A binder for this site on an Actinomycetes acyl carrier protein had to cover exposed hydrophobic side chains while accommodating the acidic residues among them. The surface was mostly helical, with leucines and valines lying close to aspartates and glutamates, whose charges are costly to shield from water without a polar partner. Every structure and binding outcome described here came from computation, with no experimental measurement.

Target sequence: MTTVSLDTIADDLRDPSLQLESALEGLDITEATSLTHDLQMDSLALVDFIVFLEGKYDISVADERLASIDTIGDVVALVNDLVAGGESLVNG

Starting binder, 90 residues: SHLKEALEEFLESLKDLFEEIREEFRLDITEEEKEELFDFLEEKLEAFEEEPDASDEELEKLMERLMRILIRYLFFIQFEKERRRRRRQQ

The predicted pose of the binder on its target:
């Protein structure tokens, strides 16, 4: 079972390489937390986060899906969808 | 050091790639957007240079990640700008 939890994605956001420490201070991460409004991610930060997730979970996110992401819940669903159908599963 | 020289050469190749993509696709990228992008990329290179154990595998992963960030950023902000222009025309 490769289900990625909200808590796991929340921990991913705390990775120093994403430089979100200030935006996350005092924030309670929920599925409704907006990347652009609550975390104030601009386009560069969004791209950075998605590329980070691609490397960590060995997934590939199409640009159309990147454009449709709004909340942390969207990210959790996206990662789980791609992990279930992607190369991160043991095939042999 | 050899690592520092390799990273500086890589950064220059990213600048060349940026200009090739901007010209080929006629992207509307402001000087401020270009500066923000390369400040971001340089910061990640500096962080790697300061603390890496210098494995070739880790260097390759960093270079791939930064190239992906550059390419995706350029097309994503172009997508957003084109979407805004179409809304204004309608």
């Amino acid at each position: 079972m490769t289900t990625v939890s909200l808590d796991t994605i929340a921990d991913d956001l705390r990775d120093p390489s994403l430089q979100l420490e200030s935006a996350l201070e005092g924030l309670d991460i929920t599925e409704a937390t907006s990347l652009t409004h609550d975390l104030q991610m601009d386009s560069l930060a969004l791209v950075d986060f998605i590329v980070f997730l691609e490397g960590k979970y060995d997934i590939s996110v199409a640009d159309e899906r990147l454009a449709s992401i709004d909340t942390i819940g969207d990210v959790v669903a996206l990662v789980n969808d791609l992990v279930a159908g992607g190369e991160s599963l043991v095939n042999g | 050091s050899h690592l520092k020289e390799a990273l500086e050469e890589f950064l220059e190749s990213l600048k060349d790639l940026f200009e090739e993509i901007r010209e080929e696709f006629r992207l509307d990228i402001t000087e401020e957007e270009k500066e923000e992008l390369f400040d971001f990329l340089e910061e990640k290179l500096e962080a790697f240079e300061e603390e890496p154990d210098a494995s070739d595998e880790e260097l390759e992963k960093l270079m791939e990640r930064l190239m992906r960030i550059l390419i995706r950023y350029l097309f994503f902000i172009q997508f957003e700008k084109e979407r805004r222009r179409r809304r204004r025309q309608q």

The minibinder met the target through its second and third helices. Helix 2 faced target S17, Q19, D42, L44 and D48, while helix 3 lay along the target helix spanning S43 to E54 and reached the segment from V61 to A67. Each substitution was made in the working design, the best sequence up to that point, and compared with it.

## Design 1: Y73R

Y73R, in binder helix 3, reduced predicted binding. The tyrosine had rested against target S43 and L44; arginine stayed against L44 and formed a hydrogen bond to S43. Nearby, binder F76 lost contact with target V47. The new hydrogen bond apparently did not make up for the aromatic ring, and Y73 was retained.

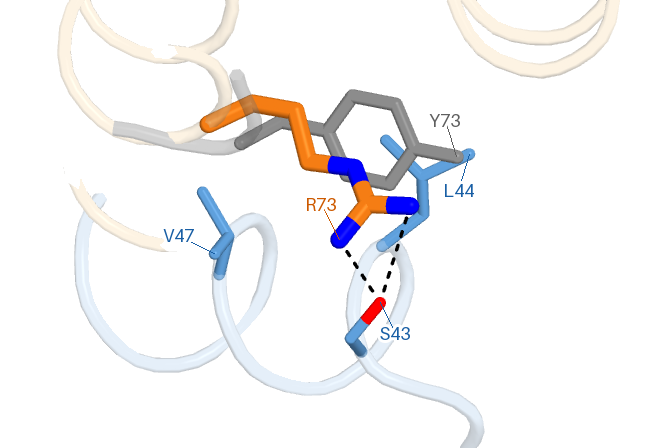
Y73R beside target S43, L44 and V47, with the old side chain in gray, the new one in orange and target residues in blue. Dashes in these pictures mark polar contacts in a single prediction; the description keeps to bonds found in a majority of the models.

## Design 2: K44R

With K44R in helix 2, predicted binding was essentially unchanged. Lysine had made a salt bridge with target D48 and a hydrogen bond to the backbone of target S17. Arginine preserved the bridge but traded the hydrogen bond for contact with target Q19. Either cation seemed adequate here, and the working design kept lysine.

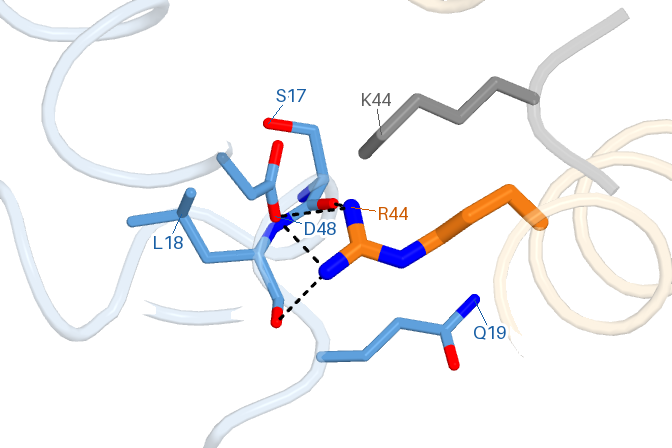
K44R with target S17, L18, Q19 and D48.

## Design 3: K44L

K44L weakened the modelled interaction and was discarded. Leucine only grazed target S17 and Q19, and its side chain could form neither the salt bridge to target D48 nor the hydrogen bond to S17. Since arginine had given up that hydrogen bond without penalty, the missing positive charge was the likelier cause.

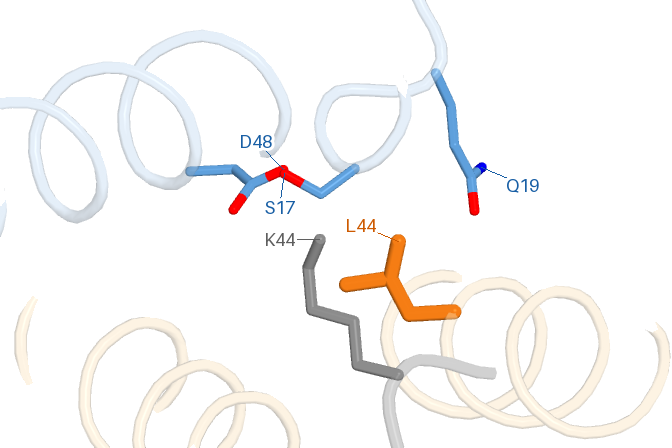
K44L with target S17, Q19 and D48.

## Design 4: Y73L

Y73L scored far below the working design in predicted binding. Leucine still touched target S43 and L44 and even added V47, so the contacts did not explain the size of the drop. A broad, flat ring may have covered this part of the target helix in a way that a branched aliphatic group could not.

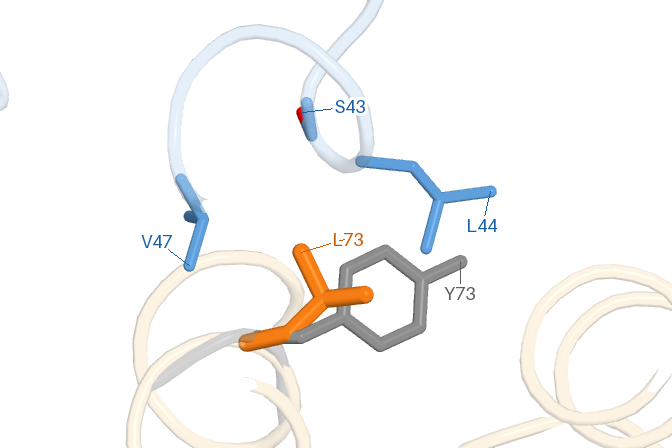
Y73L against target S43, L44 and V47.

## Design 5: F76I

Computed binding went down with F76I in helix 3. Phenylalanine had spanned two parts of the target, touching S43 and V47 on one side and L66 and A67 on the other. Isoleucine reached only L66, which suggested that hydrophobicity was insufficient without the reach of the ring. F76 stayed.

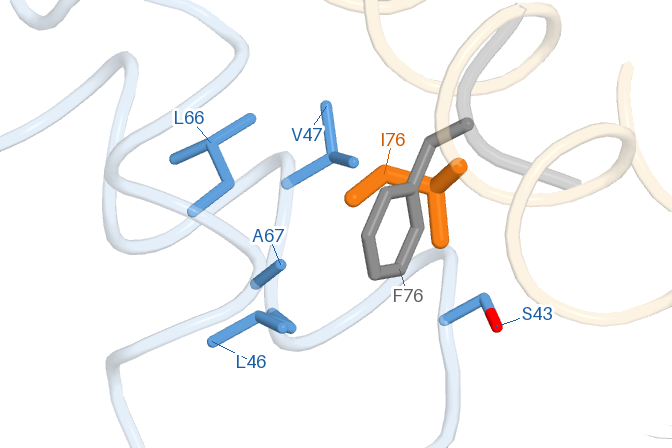
F76I among target S43, L46, V47, L66 and A67.

## Design 6: I77K

I77K made no appreciable difference to predicted binding and was not carried forward. Both isoleucine and lysine merely brushed target S43, and no other contacts shifted. This helix 3 position appeared too peripheral for an added positive charge to help, even against an acidic target.

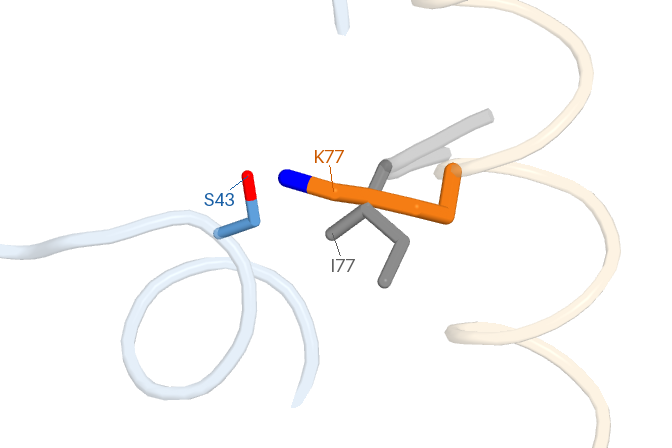
I77K near target S43.

## Design 7: F76Y

The modelled interaction was about as strong with F76Y as without it. Tyrosine maintained contact with target S43, V47 and L66, gaining L46 and losing A67. Its ring thus still spanned both parts of the site, probably the feature that mattered. The hydroxyl brought no evident advantage, and phenylalanine was kept.

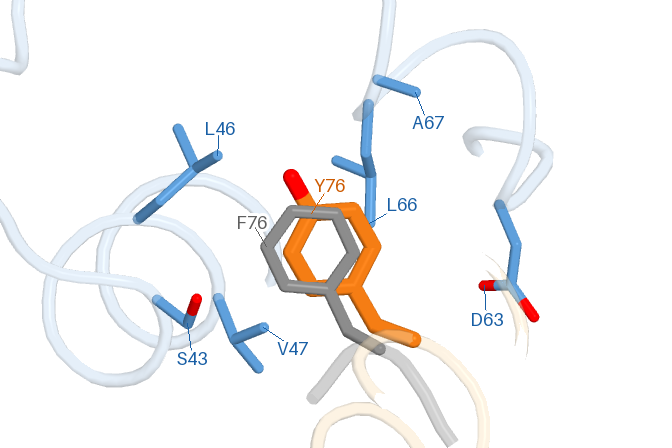
F76Y among target S43, L46, V47, D63, L66 and A67.

## Design 8: F76P

F76P lowered computed binding and was set aside. Proline made no persistent contact with the target, giving up the ring's packing against target S43, V47, L66 and A67. Proline also lacks a backbone amide hydrogen and may have strained helix 3, although lost packing alone could have accounted for the result.

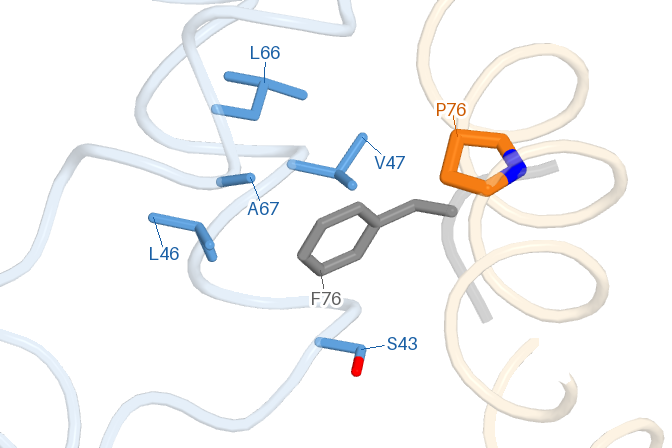
F76P with target S43, L46, V47, L66 and A67.

## Design 9: K44F

Predicted binding was reduced by K44F. The ring lay against target D48, placing a nonpolar surface where lysine had supplied a countercharge, and the hydrogen bond to target S17 disappeared. As with K44L, binder R65 also lost contact with target F52. Both results pointed to a need for positive charge at this position, and lysine remained.

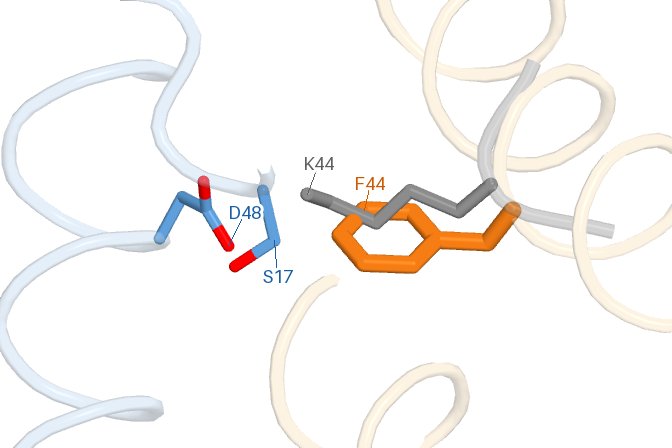
K44F with target S17 and D48.

## Design 10: F40H

F40H, in helix 2, improved predicted binding. Phenylalanine had lain against target L44 and D48; histidine preserved both contacts and added a hydrogen bond to D48. The imidazole probably suited this boundary between nonpolar and charged surface, offering a flat ring to the leucine and a donor to the carboxylate. The F40H variant became the working design.

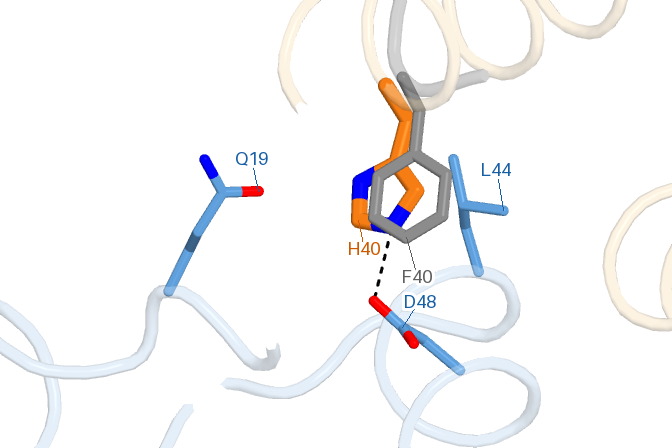
F40H with target Q19, L44 and D48.

## Design 11: Y73F

Y73F left computed binding level with that of the new working design. Phenylalanine sat against target S43 and L44 just as tyrosine had. Together with the losses for arginine and leucine, this implied that the aromatic ring was the useful part and the hydroxyl dispensable. With nothing gained, tyrosine was kept.

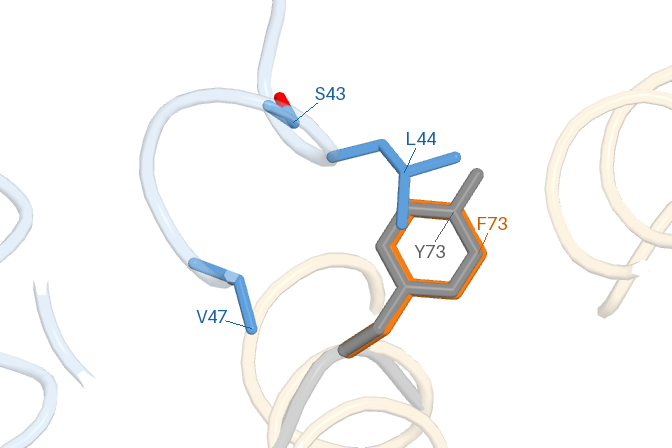
Y73F against target S43, L44 and V47.

## Design 12: R68M

Predicted binding was about the same after R68M in helix 3. Arginine had covered target V51 and formed a salt bridge with target E54, whereas methionine only skimmed V51. The bridge may have been expendable because binder R72 also paired with E54. The substitution was not adopted.

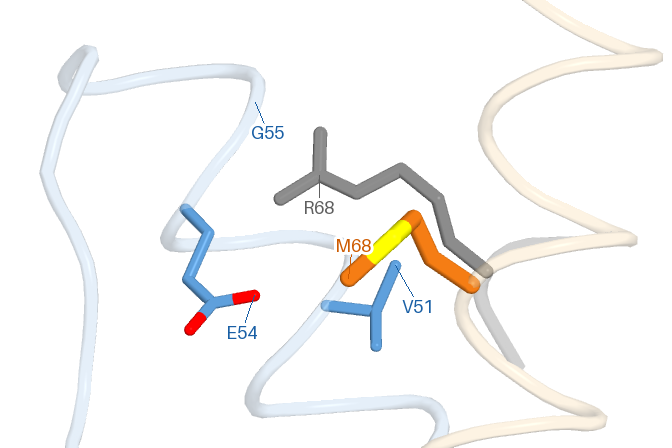
R68M near target V51, E54 and G55.

## Design 13: R65V

The modelled interaction got weaker with R65V, also in helix 3. In the working design, arginine hydrogen-bonded to target S17, paired with D48 and leaned on F52. Valine did none of this and made only glancing contact with target V51. It presumably lacked both the length and the charge required, and R65 was retained.

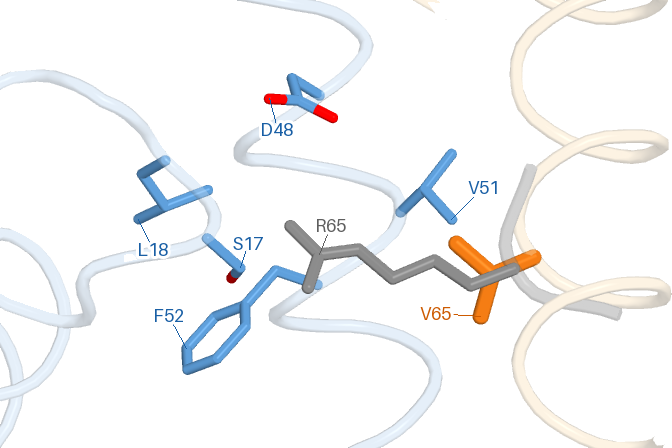
R65V with target S17, L18, D48, V51 and F52.

## Design 14: E43I

E43I, in helix 2, scored on a par with the working design in predicted binding and was not kept. Glutamate, which had hydrogen-bonded to target Q19 in the starting complex, by now scarcely reached it. Isoleucine made fuller contact with Q19, but nonpolar packing on this polar loop residue seemed to be worth little.

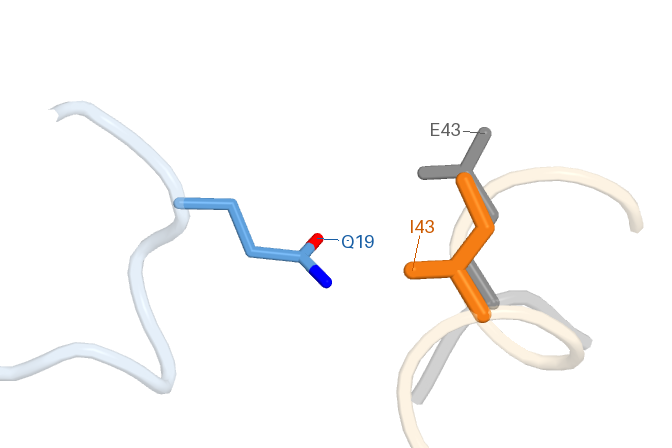
E43I beside target Q19.

## Design 15: R65S

R65S reduced predicted binding, so arginine again stayed. Like valine, serine lost the interactions with target S17, D48 and F52 and only brushed V51. A short polar residue was therefore no replacement either, supporting the inference that this position needed a long side chain to deliver charge to D48.

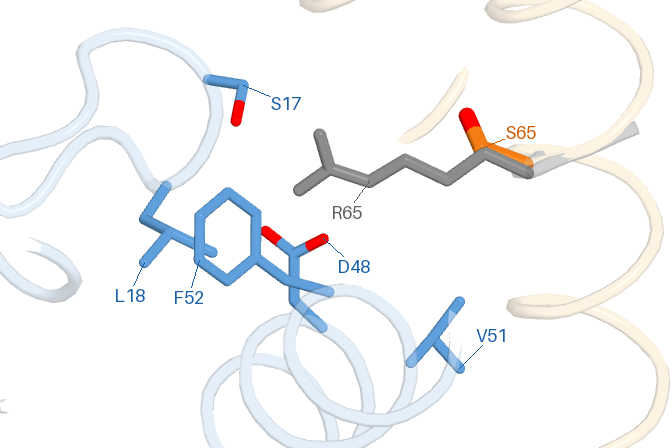
R65S with target S17, L18, D48, V51 and F52.

## Design 16: R72A

Computed binding fell with R72A in helix 3. Arginine had contacted target V51, formed salt bridges with E54 and D63, and hydrogen-bonded to the V61 backbone; alanine made only marginal contacts. Binder R68 took over the interactions with V61 and D63, while binder H40 lost its hydrogen bond to target D48. The rearrangement apparently could not replace a cation at position 72, and the substitution was dropped.

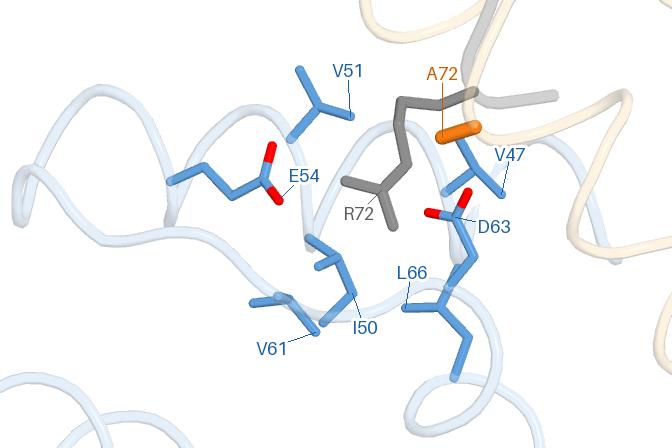
R72A with target V47, I50, V51, E54, V61, D63 and L66.

## Design 17: E36V

E36V left the modelled interaction effectively unchanged. This helix 2 glutamate had sat close to the like charge of target D42. Valine removed that pairing and lightly touched target L44, while binder R72 lost contact with target V51. Any repulsion was probably mild, or its relief was offset, and E36 remained.

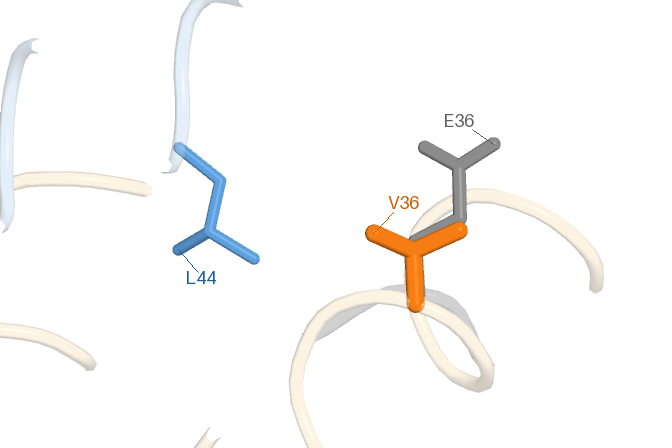
E36V near target L44.

## Design 18: R72K

Computed binding went up with R72K. Lysine preserved the salt bridge to target E54, the hydrogen bond to the V61 backbone and the contact with V51. It gave up the bridge to target D63 but added packing against V47 and E54. Its slimmer chain may have fitted the valine surface better while still placing a charge by E54. R72K joined F40H in the working design.

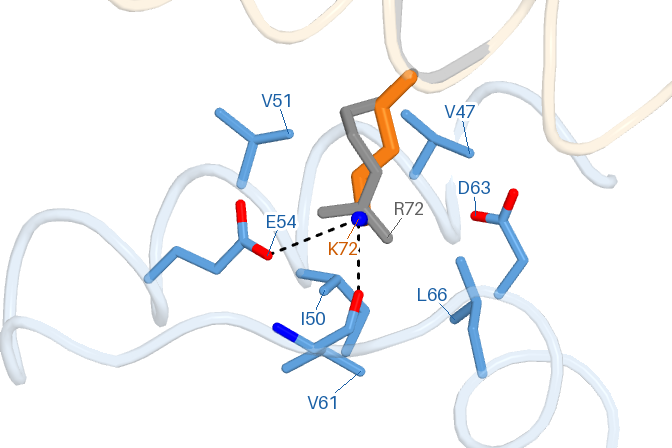
R72K with target V47, I50, V51, E54, V61, D63 and L66.

## Design 19: F75H

Predicted binding held steady with F75H in helix 3. Phenylalanine had hardly reached target D63, and histidine formed a hydrogen bond to it. In contrast to F40H, the bond arose at a position with little packing, where competition from water may have cancelled its value. The substitution was not carried forward.

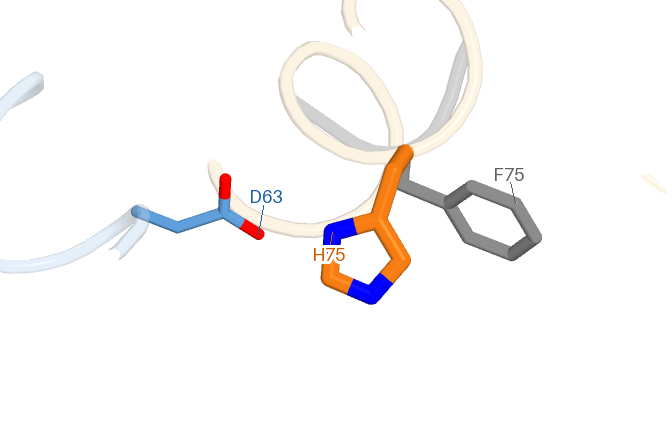
F75H beside target D63.

## The resulting binder and the preferences of the site

The best design carried F40H and R72K. It scored far above the starting binder in predicted binding, and its interface was modelled with confidence.

Final sequence: SHLKEALEEFLESLKDLFEEIREEFRLDITEEEKEELFDHLEEKLEAFEEEPDASDEELEKLMERLMRILIKYLFFIQFEKERRRRRRQQ

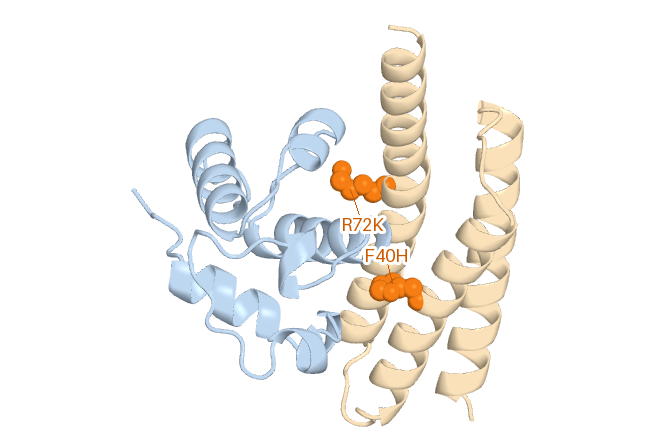
The final complex, with the target in pale blue, the binder in pale orange and the side chains changed by F40H and R72K as orange spheres.

The predictions favored aromatic cover for the hydrophobic surface, flanked by long cationic side chains that reached the target's carboxylates. Binder positions 73 and 76 each accepted phenylalanine or tyrosine, the first lying over target S43 and L44 and the second spanning from target S43 and V47 to L66. Target D48 was best served by histidine at binder position 40, lysine or arginine at 44, and arginine at 65. At binder position 72, lysine was preferred to arginine, combining packing on target V47 and V51 with polar bonds to E54 and the V61 backbone. Binder I69 and F79 also contacted the target but were not varied.

The changes to avoid, according to the predictions, were nonaromatic residues at binder positions 73 and 76, hydrophobic replacements at 44, and short side chains at 65 and 72. Binder positions 36, 43, 68, 75 and 77 each tolerated the one substitution tried, without benefit. A new contact alone was no assurance of stronger predicted binding: both gains came from substitutions that kept most of a residue's existing interactions and added a hydrogen bond or further packing.